The target was the carbohydrate-binding module family 13 protein from Macrolepiota fuliginosa MF-IS2.

Target sequence: MKLYISLLAFTTSALSQTVLNPNGNNDKCIDVKDGVFANGTAAQIYDCNHTAAQQWVVRLGSTTIQLANTNFCLDSITATPANGTPMRIWQCISGIATQQWSFTAATTGGRVTLGNQGICLDLRDAGDVTNGNVVQAYKCLGNTYQIWTNGA

Starting minibinder: MKEHIFQLMLENVSEKDVKKIIKELKKIKKKITYTVGIAGNMAYISVRVKIKESEVEELAKKFAEVASKYSKKFMIQVRDKPGLTLVKED

Predicted structure:
């Protein structure tokens, strides 16, 4: 058995991985709460820590937001989430409306919308970056706490 | 002592094997709590345990020894310690 300690993360991914920072704040990341990879685990804001809990595969345009090297996707719970609905991870299910996002990102930031519904990924409490704050669904409002940047 | 969270990410293990793994982890550290997630061909075991900072690396290695009995390809990470990643590959 060969075991090694590495700063380089998962060994199996061929896809580009990124963090998702709120409004260009490179110190904070969308994070799977406590690193618990299970259906229903909350997505939150947390200090960027370079772990698998904060690495996502996401593309410009229509996309899933898949936790890298896992079969878990960012999930809105229902296809038409009410304002304030907390985001979670759930096993990826091809074509399911709760996992179909649109990302307009440039390096300067973009909105993440659920389908074509005018529903945005939103950082609760006007973008408060305190660890543990909720990433939620909310009506798109054009404010900075609905802007997400992909880190590089 | 503070709480540390170990994330075991195991390829191609059965639910029966997950139960055996957890039993072995409890033999190493009696007072653990855990959550199991399964998606695709992966099993994810999140283990919470209160230990001294100085014991974290040794415990991760012991958990990796257990994981290696059941999975040919796995990763173990510790929450907030990205430099402590243990990987087994085919």
């Amino acid at each position: 058995m060969k075991l090694y300690i590495s700063l380089l993360a998962f060994t199996t991914s061929a896809l580009s991985q990124t963090v998702l920072n709120p409004n260009g704040n490179n110190d904070k990341c969308i994070d799977v709460k406590d690193g618990v990879f299970a259906n229903g685990t909350a997505a939150q804001i947390y200090d960027c820590n370079h772990t698998a809990a904060q690495q996502w595969v996401v593309r410009l345009g229509s996309t899933t937001i898949q936790l890298a090297n896992t079969n878990f996707c960012l999930d809105s719970i229902t296809a038409t989430p009410a304002n304030g609905t907390p985001m979670r991870i759930w096993q990826c299910i091809s074509g399911i409306a709760t996992q179909q996002w649109s990302f307009t990102a440039a390096t300067t930031g973009g909105r993440v919308t659920l389908g074509n519904q005018g529903i945005c990924l939103d950082l609760r409490d006007a973008g408060d970056v305190t660890n543990g704050n909720v990433v939620q669904a909310y009506k798109c409002l054009g404010n900075t706490y609905q802007i997400w940047t992909n880190g590089a | 002592m503070k709480e540390h969270i170990f994330q075991l990410m195991l390829e191609n293990v059965s639910e029966k094997d997950v139960k055996k793994i957890i039993k072995e982890l409890k033999k190493i550290k009696k007072k653990i709590t855990y959550t199991v997630g399964i998606a695709g061909n992966m099993a994810y075991i999140s283990v919470r345990v209160k230990i001294k900072e100085s014991e974290v690396e040794e415990l991760a290695k012991k958990f990796a020894e257990v994981a290696s009995k059941y999975s040919k390809k796995f990763m173990i990470q510790v929450r907030d310690k990205p430099g402590l990643t243990l990987v087994k590959e085919d």

Every structure here was computed, and every outcome came from comparing predicted interfaces, with nothing measured.

In round 1, the variant carrying S46W, R79Y and L84Y was predicted to bind less tightly than the incumbent, the starting design. Binder S46 had hydrogen-bonded to the backbone of target G35, binder R79 had formed a salt bridge with target D31, and binder L84 had only grazed the target. The variant could not be placed reliably. Tryptophan may have crowded the serine's site, and tyrosine lacks arginine's charge, but neither effect was isolated.

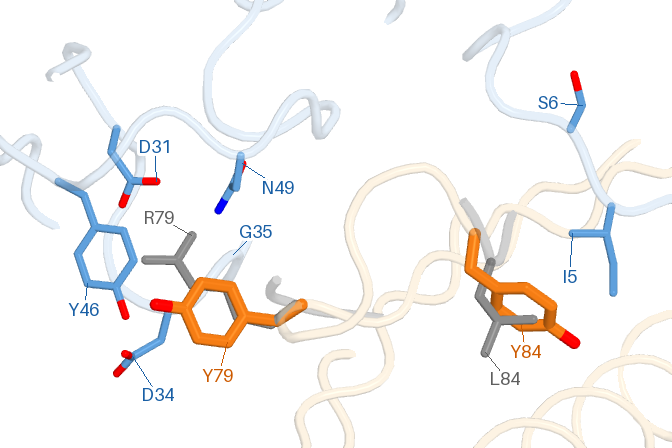
R79Y and L84Y laid onto the earlier pose near target D31, D34 and I5, with old side chains gray, new ones orange and target residues blue. Throughout, dashed lines are the polar contacts of just the one model drawn; some don't hold up in repeat predictions, and the text doesn't count them.

Round 2 raised a flag on Y44F, S46D, Q77E and K88D: a possible loss of predicted affinity. Binder Y44 had rested against target F37, T70 and F72, while binder S46 and Q77 had hydrogen-bonded to the target backbone at G35 and A52. No dependable pose emerged. Three new carboxylates plausibly suited a surface bearing target D31 and D34 poorly.

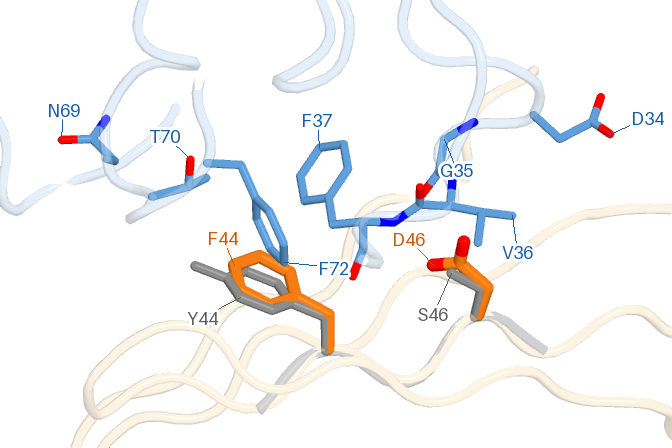
Y44F and S46D laid onto the earlier pose, with target G35, V36, F37 and F72.

Round 3 put I5T, G40L and R79V in the binder: likely a poorer binder than the incumbent, by prediction. Binder I5 and R79 had both leaned on target D34, and binder G40 had just reached target N71. The variant's placement was uncertain, but valine could not have preserved the salt bridge to target D31, which made R79V a reasonable suspect.

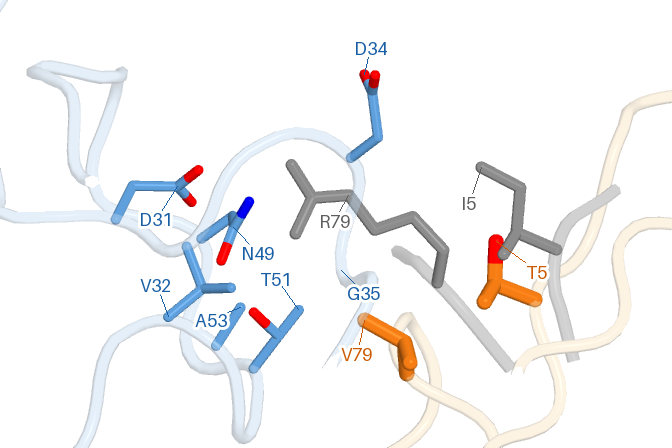
R79V and I5T, with target D31, D34 and N49.

Owing to I5L, E57Q and T85S, the modelled complex weakened in round 4. Binder I5 had lain against target D34, whereas binder E57 and T85 had only brushed the target's N-terminal stretch. These mild edits left no trustworthy pose. Leucine and serine lack the beta branching that favors strands, which may have mattered, though the contacts did not settle the cause.

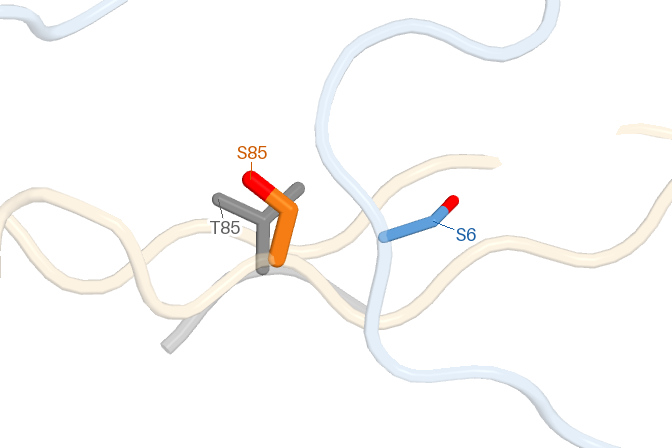
T85S, with target S6.

For Y44M, S68W and V87N in round 5, predicted binding was lower. Binder Y44 had met target F37, T70 and F72, binder V87 had sat against target Y4, and binder S68 had skimmed target M1. The new contacts could not be established. A flexible methionine may have been a poor substitute for a ring beside two target phenylalanines.

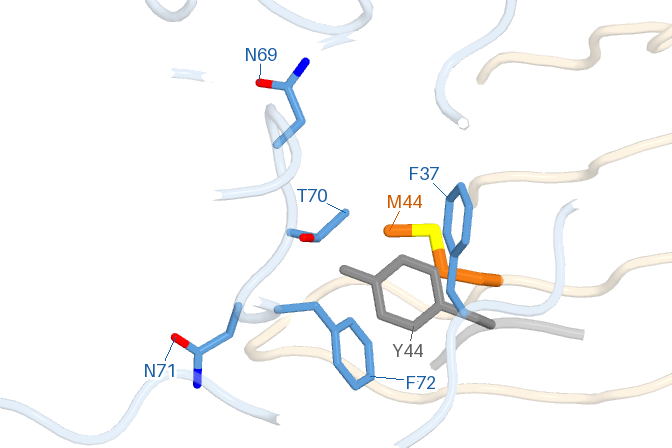
Y44M, with target F37, T70 and F72.

In round 6, the variant carrying Q7I, T35V and D90N was predicted to bind far more tightly than the incumbent. Binder Q7 had contacted target F37, and isoleucine kept that contact while adding target G35. Binder V35 lay against target V36 as threonine had, with a methyl in place of the hydroxyl. Binder position 90 had no lasting contact either way. A better nonpolar match to this target loop was the likely explanation, although no single edit could be credited. All three were carried forward.

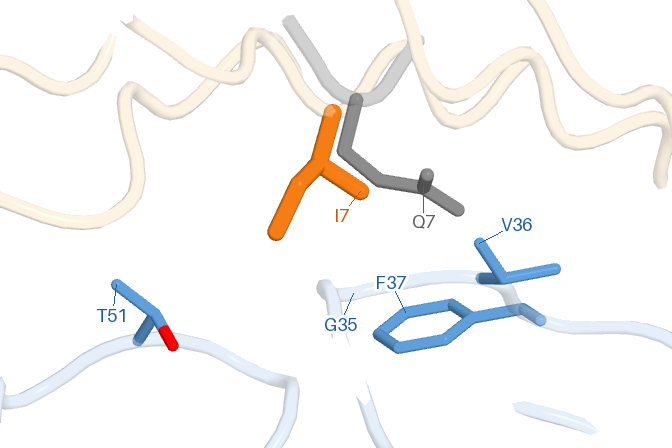
Q7I, with target G35, V36 and F37.

Round 7 raised a flag on I76V, P82G and V87K: a possible gain in predicted affinity. Binder P82 had rested on target H50, whereas glycine only brushed target N49. Next to it, binder G83 gained a backbone-to-backbone hydrogen bond with that asparagine, perhaps because the loop was freer without proline. Binder S46 also moved its hydrogen bond from the backbone of target G35 to that of D34. Neither V76 nor K87 in the binder held a steady target contact. This variant became the incumbent.

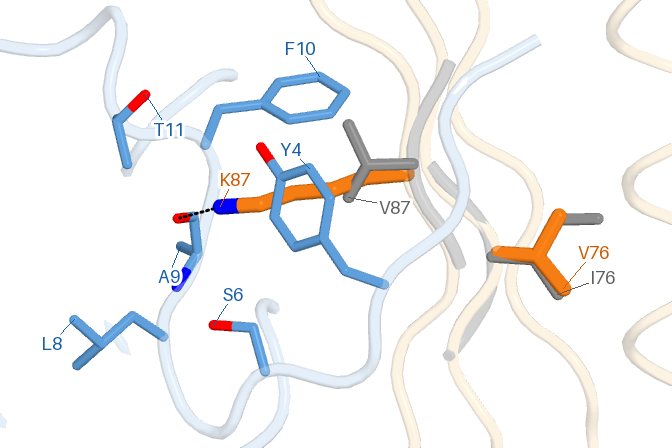
V87K and I76V, with target Y4, S6 and F10.

Round 8 put N41E, M42Y, E65D and K87R in the binder: expected to be a poorer binder than the incumbent. Binder position 41 lost a faint contact with target N71, and binder R87 made only glancing ones with target Y4 and S6. Binder Y44 gained a hydrogen bond to the backbone of target N69, but binder A39 lost its backbone hydrogen bond to target N71. The edits at 41 and 42 may have disturbed the neighboring turn.

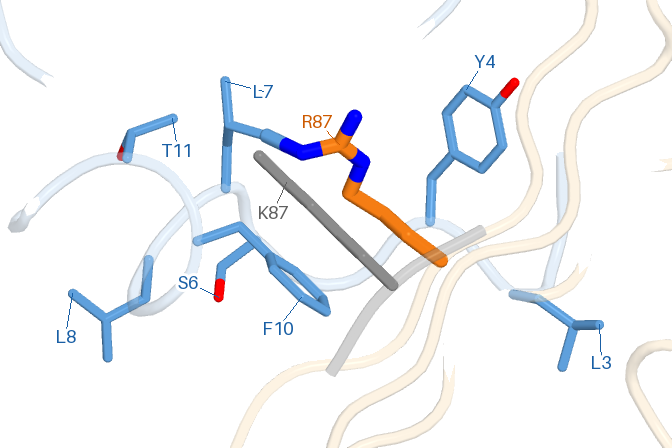
K87R, with target Y4 and S6.

Owing to Y44W, V78K and L86I, the modelled complex weakened greatly in round 9. Binder W44 still met target F37, T70 and F72, and contacts at the other two positions were unchanged. However, binder M9 came away from target F37, and binder A39 lost both its hydrogen bond and its packing with target N71. The larger indole probably kept its own partners at its neighbors' expense, though lysine at 78 could also have strained the fold.

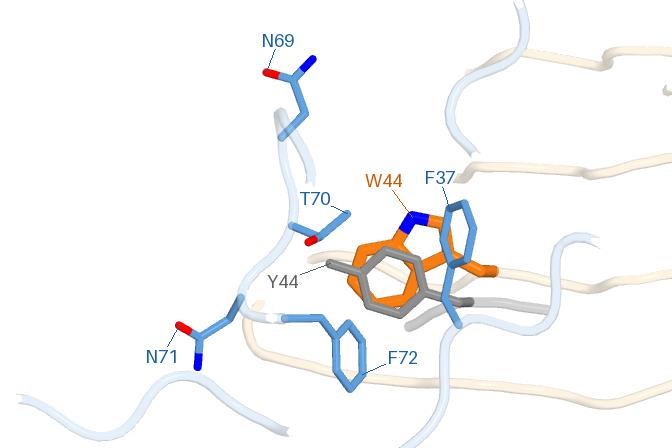
Y44W, with target F37, T70, N71 and F72.

For V36L, G40D, F74V and E89D in round 10, computed binding was lower. Binder D40 packed and hydrogen-bonded with target N71, which glycine had hardly reached. Yet the pose shifted, binder A39 lost its own hold on N71, and binder R79 lost a backbone hydrogen bond to target N49. The new bond apparently did not repay those losses. F74V, away from the target, may also have changed the binder's internal packing.

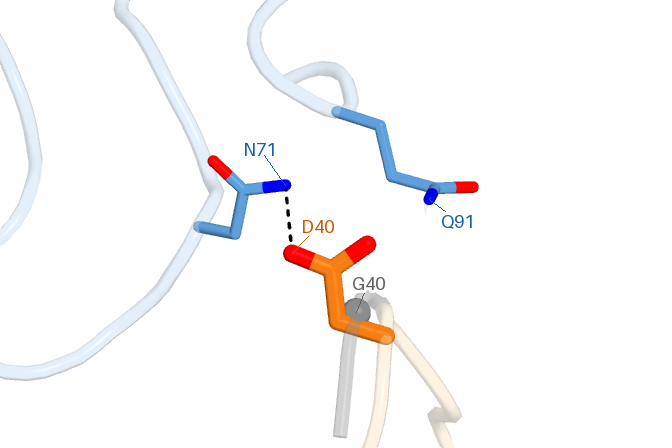
G40D, with target N71 and Q91.

In round 11, the variant carrying I5V, Q77R and K87D was predicted to bind far less tightly than the incumbent. Binder Q77 had lain along target T51 and hydrogen-bonded to the backbone of A52. Binder I5 had contacted target D34, while binder K87 had no regular partner. No reliable pose was found. A long, charged arginine may not have fitted where the neutral amide approached the target backbone.

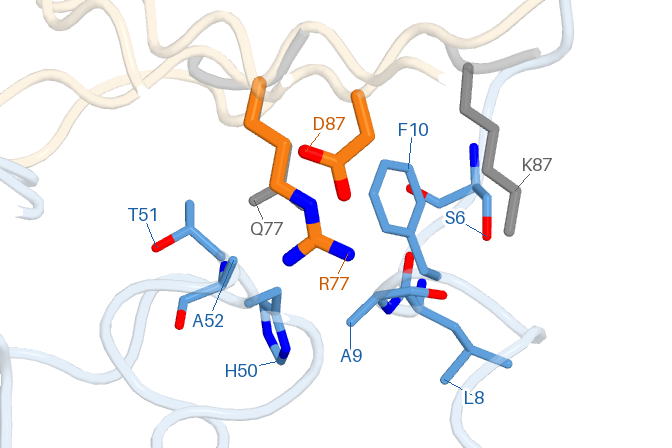
K87D and Q77R laid onto the earlier pose, with target S6, T51 and A52.

Round 12 raised a flag on I5V, Y44F and R48Q: a possible loss of predicted affinity. The salt bridge from binder R48 to target D34 disappeared, and the shorter binder V5 scarcely reached that aspartate. Binder F44 kept the tyrosine's partners, but the pose shifted and backbone hydrogen bonds to target N71 and N49 were lost. The loosened hold on target D34 seemed the most direct explanation.

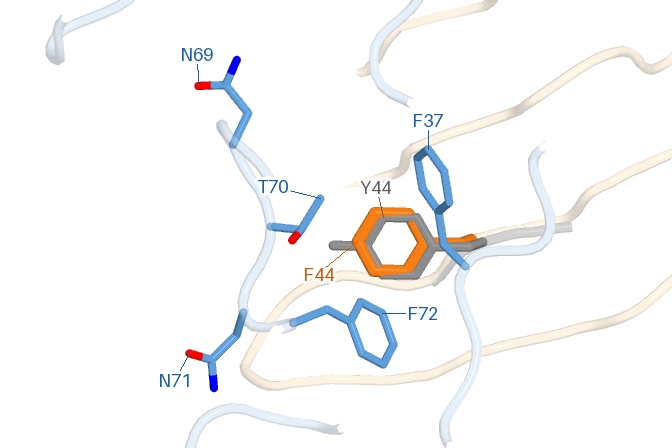
Y44F, with target F37, T70 and F72.

Round 13 put Y44H, S68F, K73M and R79V in the binder: predicted to be a far poorer binder than the incumbent. Binder S68 and K73 had made no lasting contact, but binder Y44 had covered target F37, T70 and F72, and binder R79 had engaged target D31, D34, Y46 and N49. The variant had no well-defined placement. A smaller, more polar ring and a missing charge probably undermined two anchors at once.

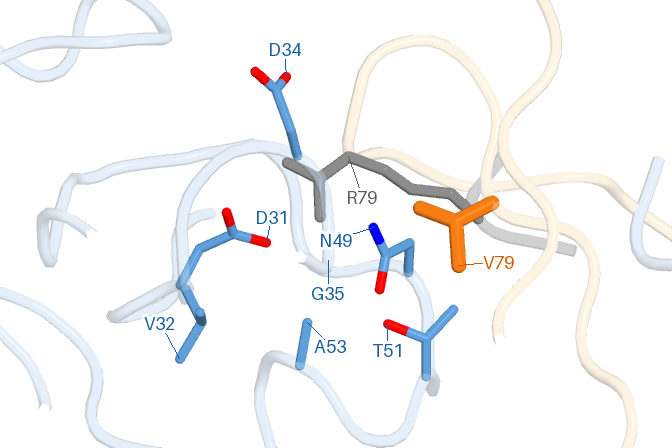
R79V, with target D31, D34 and N49.

Owing to V36L, S46G and R79Q, the modelled complex weakened sharply in round 14. Binder V36 had only skimmed target A38, while binder S46 had hydrogen-bonded to the backbone of target D34 and binder R79 had paired with target D31. The pose was again unresolved. Glycine has no hydroxyl and glutamine no charge, so losses on both sides of the target's acidic patch were a plausible cause.

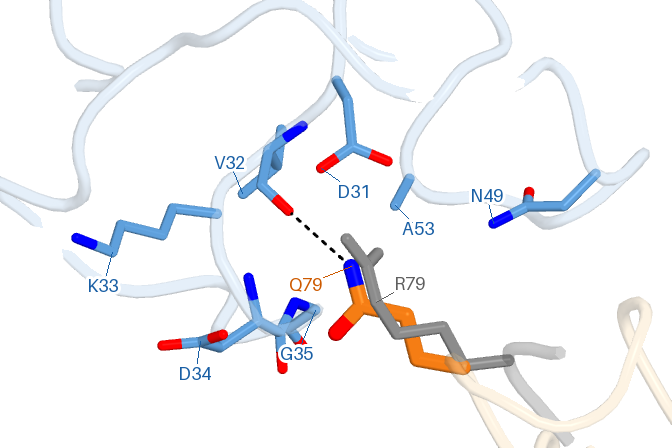
R79Q, with target D31, D34 and N49.

For R48Y, K87I and E89P in round 15, predicted binding was lower. Binder Y48 replaced the salt bridge to target D34 with a hydrogen bond and packing. Binder I87 gained a backbone hydrogen bond with target Y4, and binder P89 settled against the same residue. Meanwhile, binder S46 switched back to target G35, and binder R79 lost its bond to target N49. The added N-terminal contacts apparently did not offset the changes around the acidic patch.

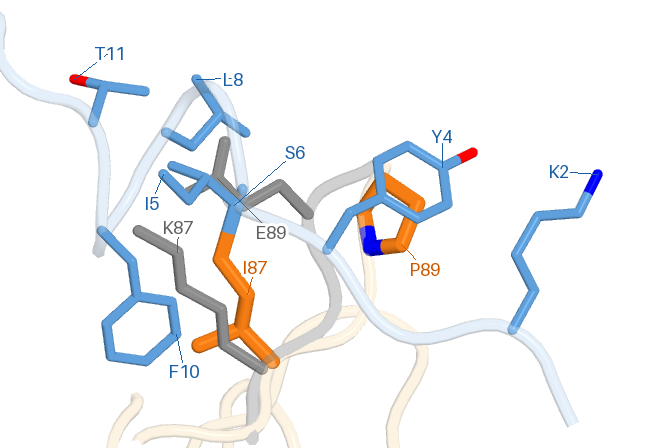
K87I and E89P, with target Y4 and S6.

In round 16, the variant carrying I38L, D80E and E89K was predicted to bind less tightly than the incumbent. Binder L38 grazed target F72 as isoleucine had. Binder E80 lost the aspartate's light contacts with target Y46 and N49, and binder K89 just reached target I5. The pose shifted, but these marginal contacts did not explain the loss.

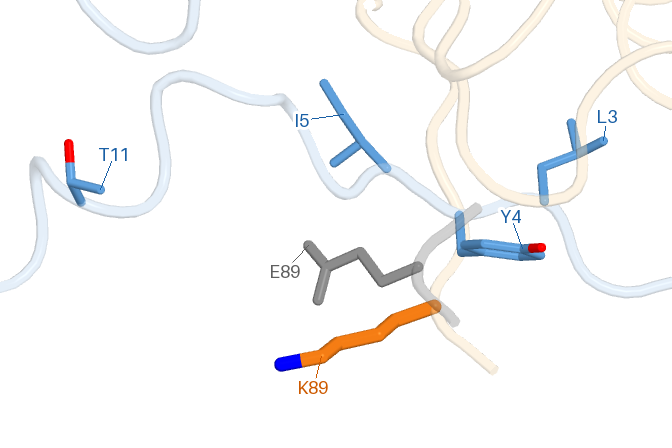
E89K, with target Y4 and I5.

Round 17 raised a flag on L8F, V13A, D17E and I38Y: a possible gain in predicted affinity. Binder Y38 lightly touched target F37 as well as F72, where isoleucine had reached only the latter. Binder positions 8, 13 and 17 had no steady target contact before or after. The tyrosine may have complemented the aromatic patch, or the other edits may have steadied the fold, but the contacts could not decide this. All four edits were kept.

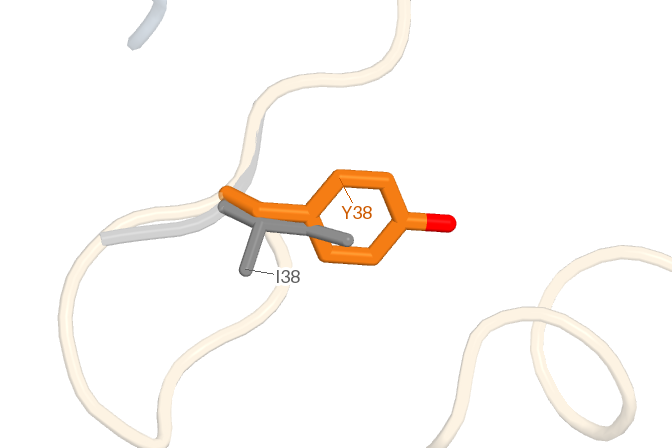
I38Y, with no target residue near enough to be drawn.

The round 17 variant was the best overall and was predicted to bind far better than the start, with a confidently modelled interface. It carried Q7I, T35V and D90N from round 6, I76V, P82G and V87K from round 7, and L8F, V13A, D17E and I38Y.

Final sequence: MKEHIFIFMLENASEKEVKKIIKELKKIKKKITYVVGYAGNMAYISVRVKIKESEVEELAKKFAEVASKYSKKFMVQVRDKGGLTLKKEN

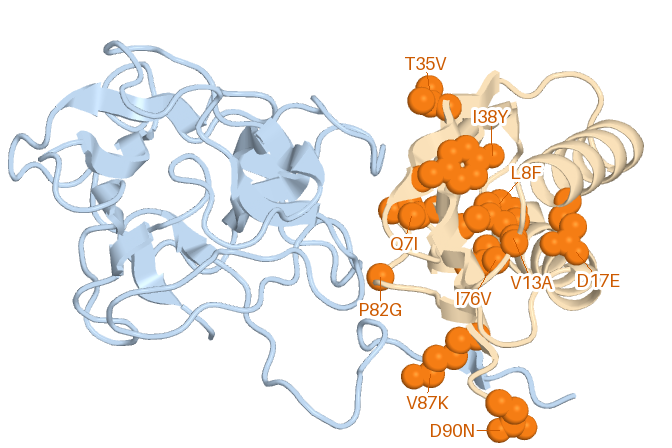
The whole final complex, with the target pale blue, the binder pale orange and side chains that differ from the start as orange spheres.

The predictions favored a nonpolar sheet face over target V36, F37 and F72, supplied by binder I7, M9, V35, A39 and Y44. The largest gain came in the round that made positions 7 and 35 aliphatic. Tyrosine looked the safest choice at 44, since variants with phenylalanine, methionine, tryptophan or histidine all fared worse, though always alongside other edits.

Around target D31 and D34, the predictions favored arginines at binder 79 and 48, supported by isoleucine at 5. They also favored neutral hydrogen-bonding side chains facing the target backbone, serine at binder 46 and glutamine at 77, and a glycine pair at binder 82 and 83 whose backbone reached target N49.

The modelled outcomes argued most consistently against replacing binder S46, Q77 or R79, as every variant that did so lacked a reliable pose. They also discouraged giving up the charge at binder 48, or trading established contacts for new ones at target N71 or along the target's N-terminal stretch, which held no firm contact in the final interface.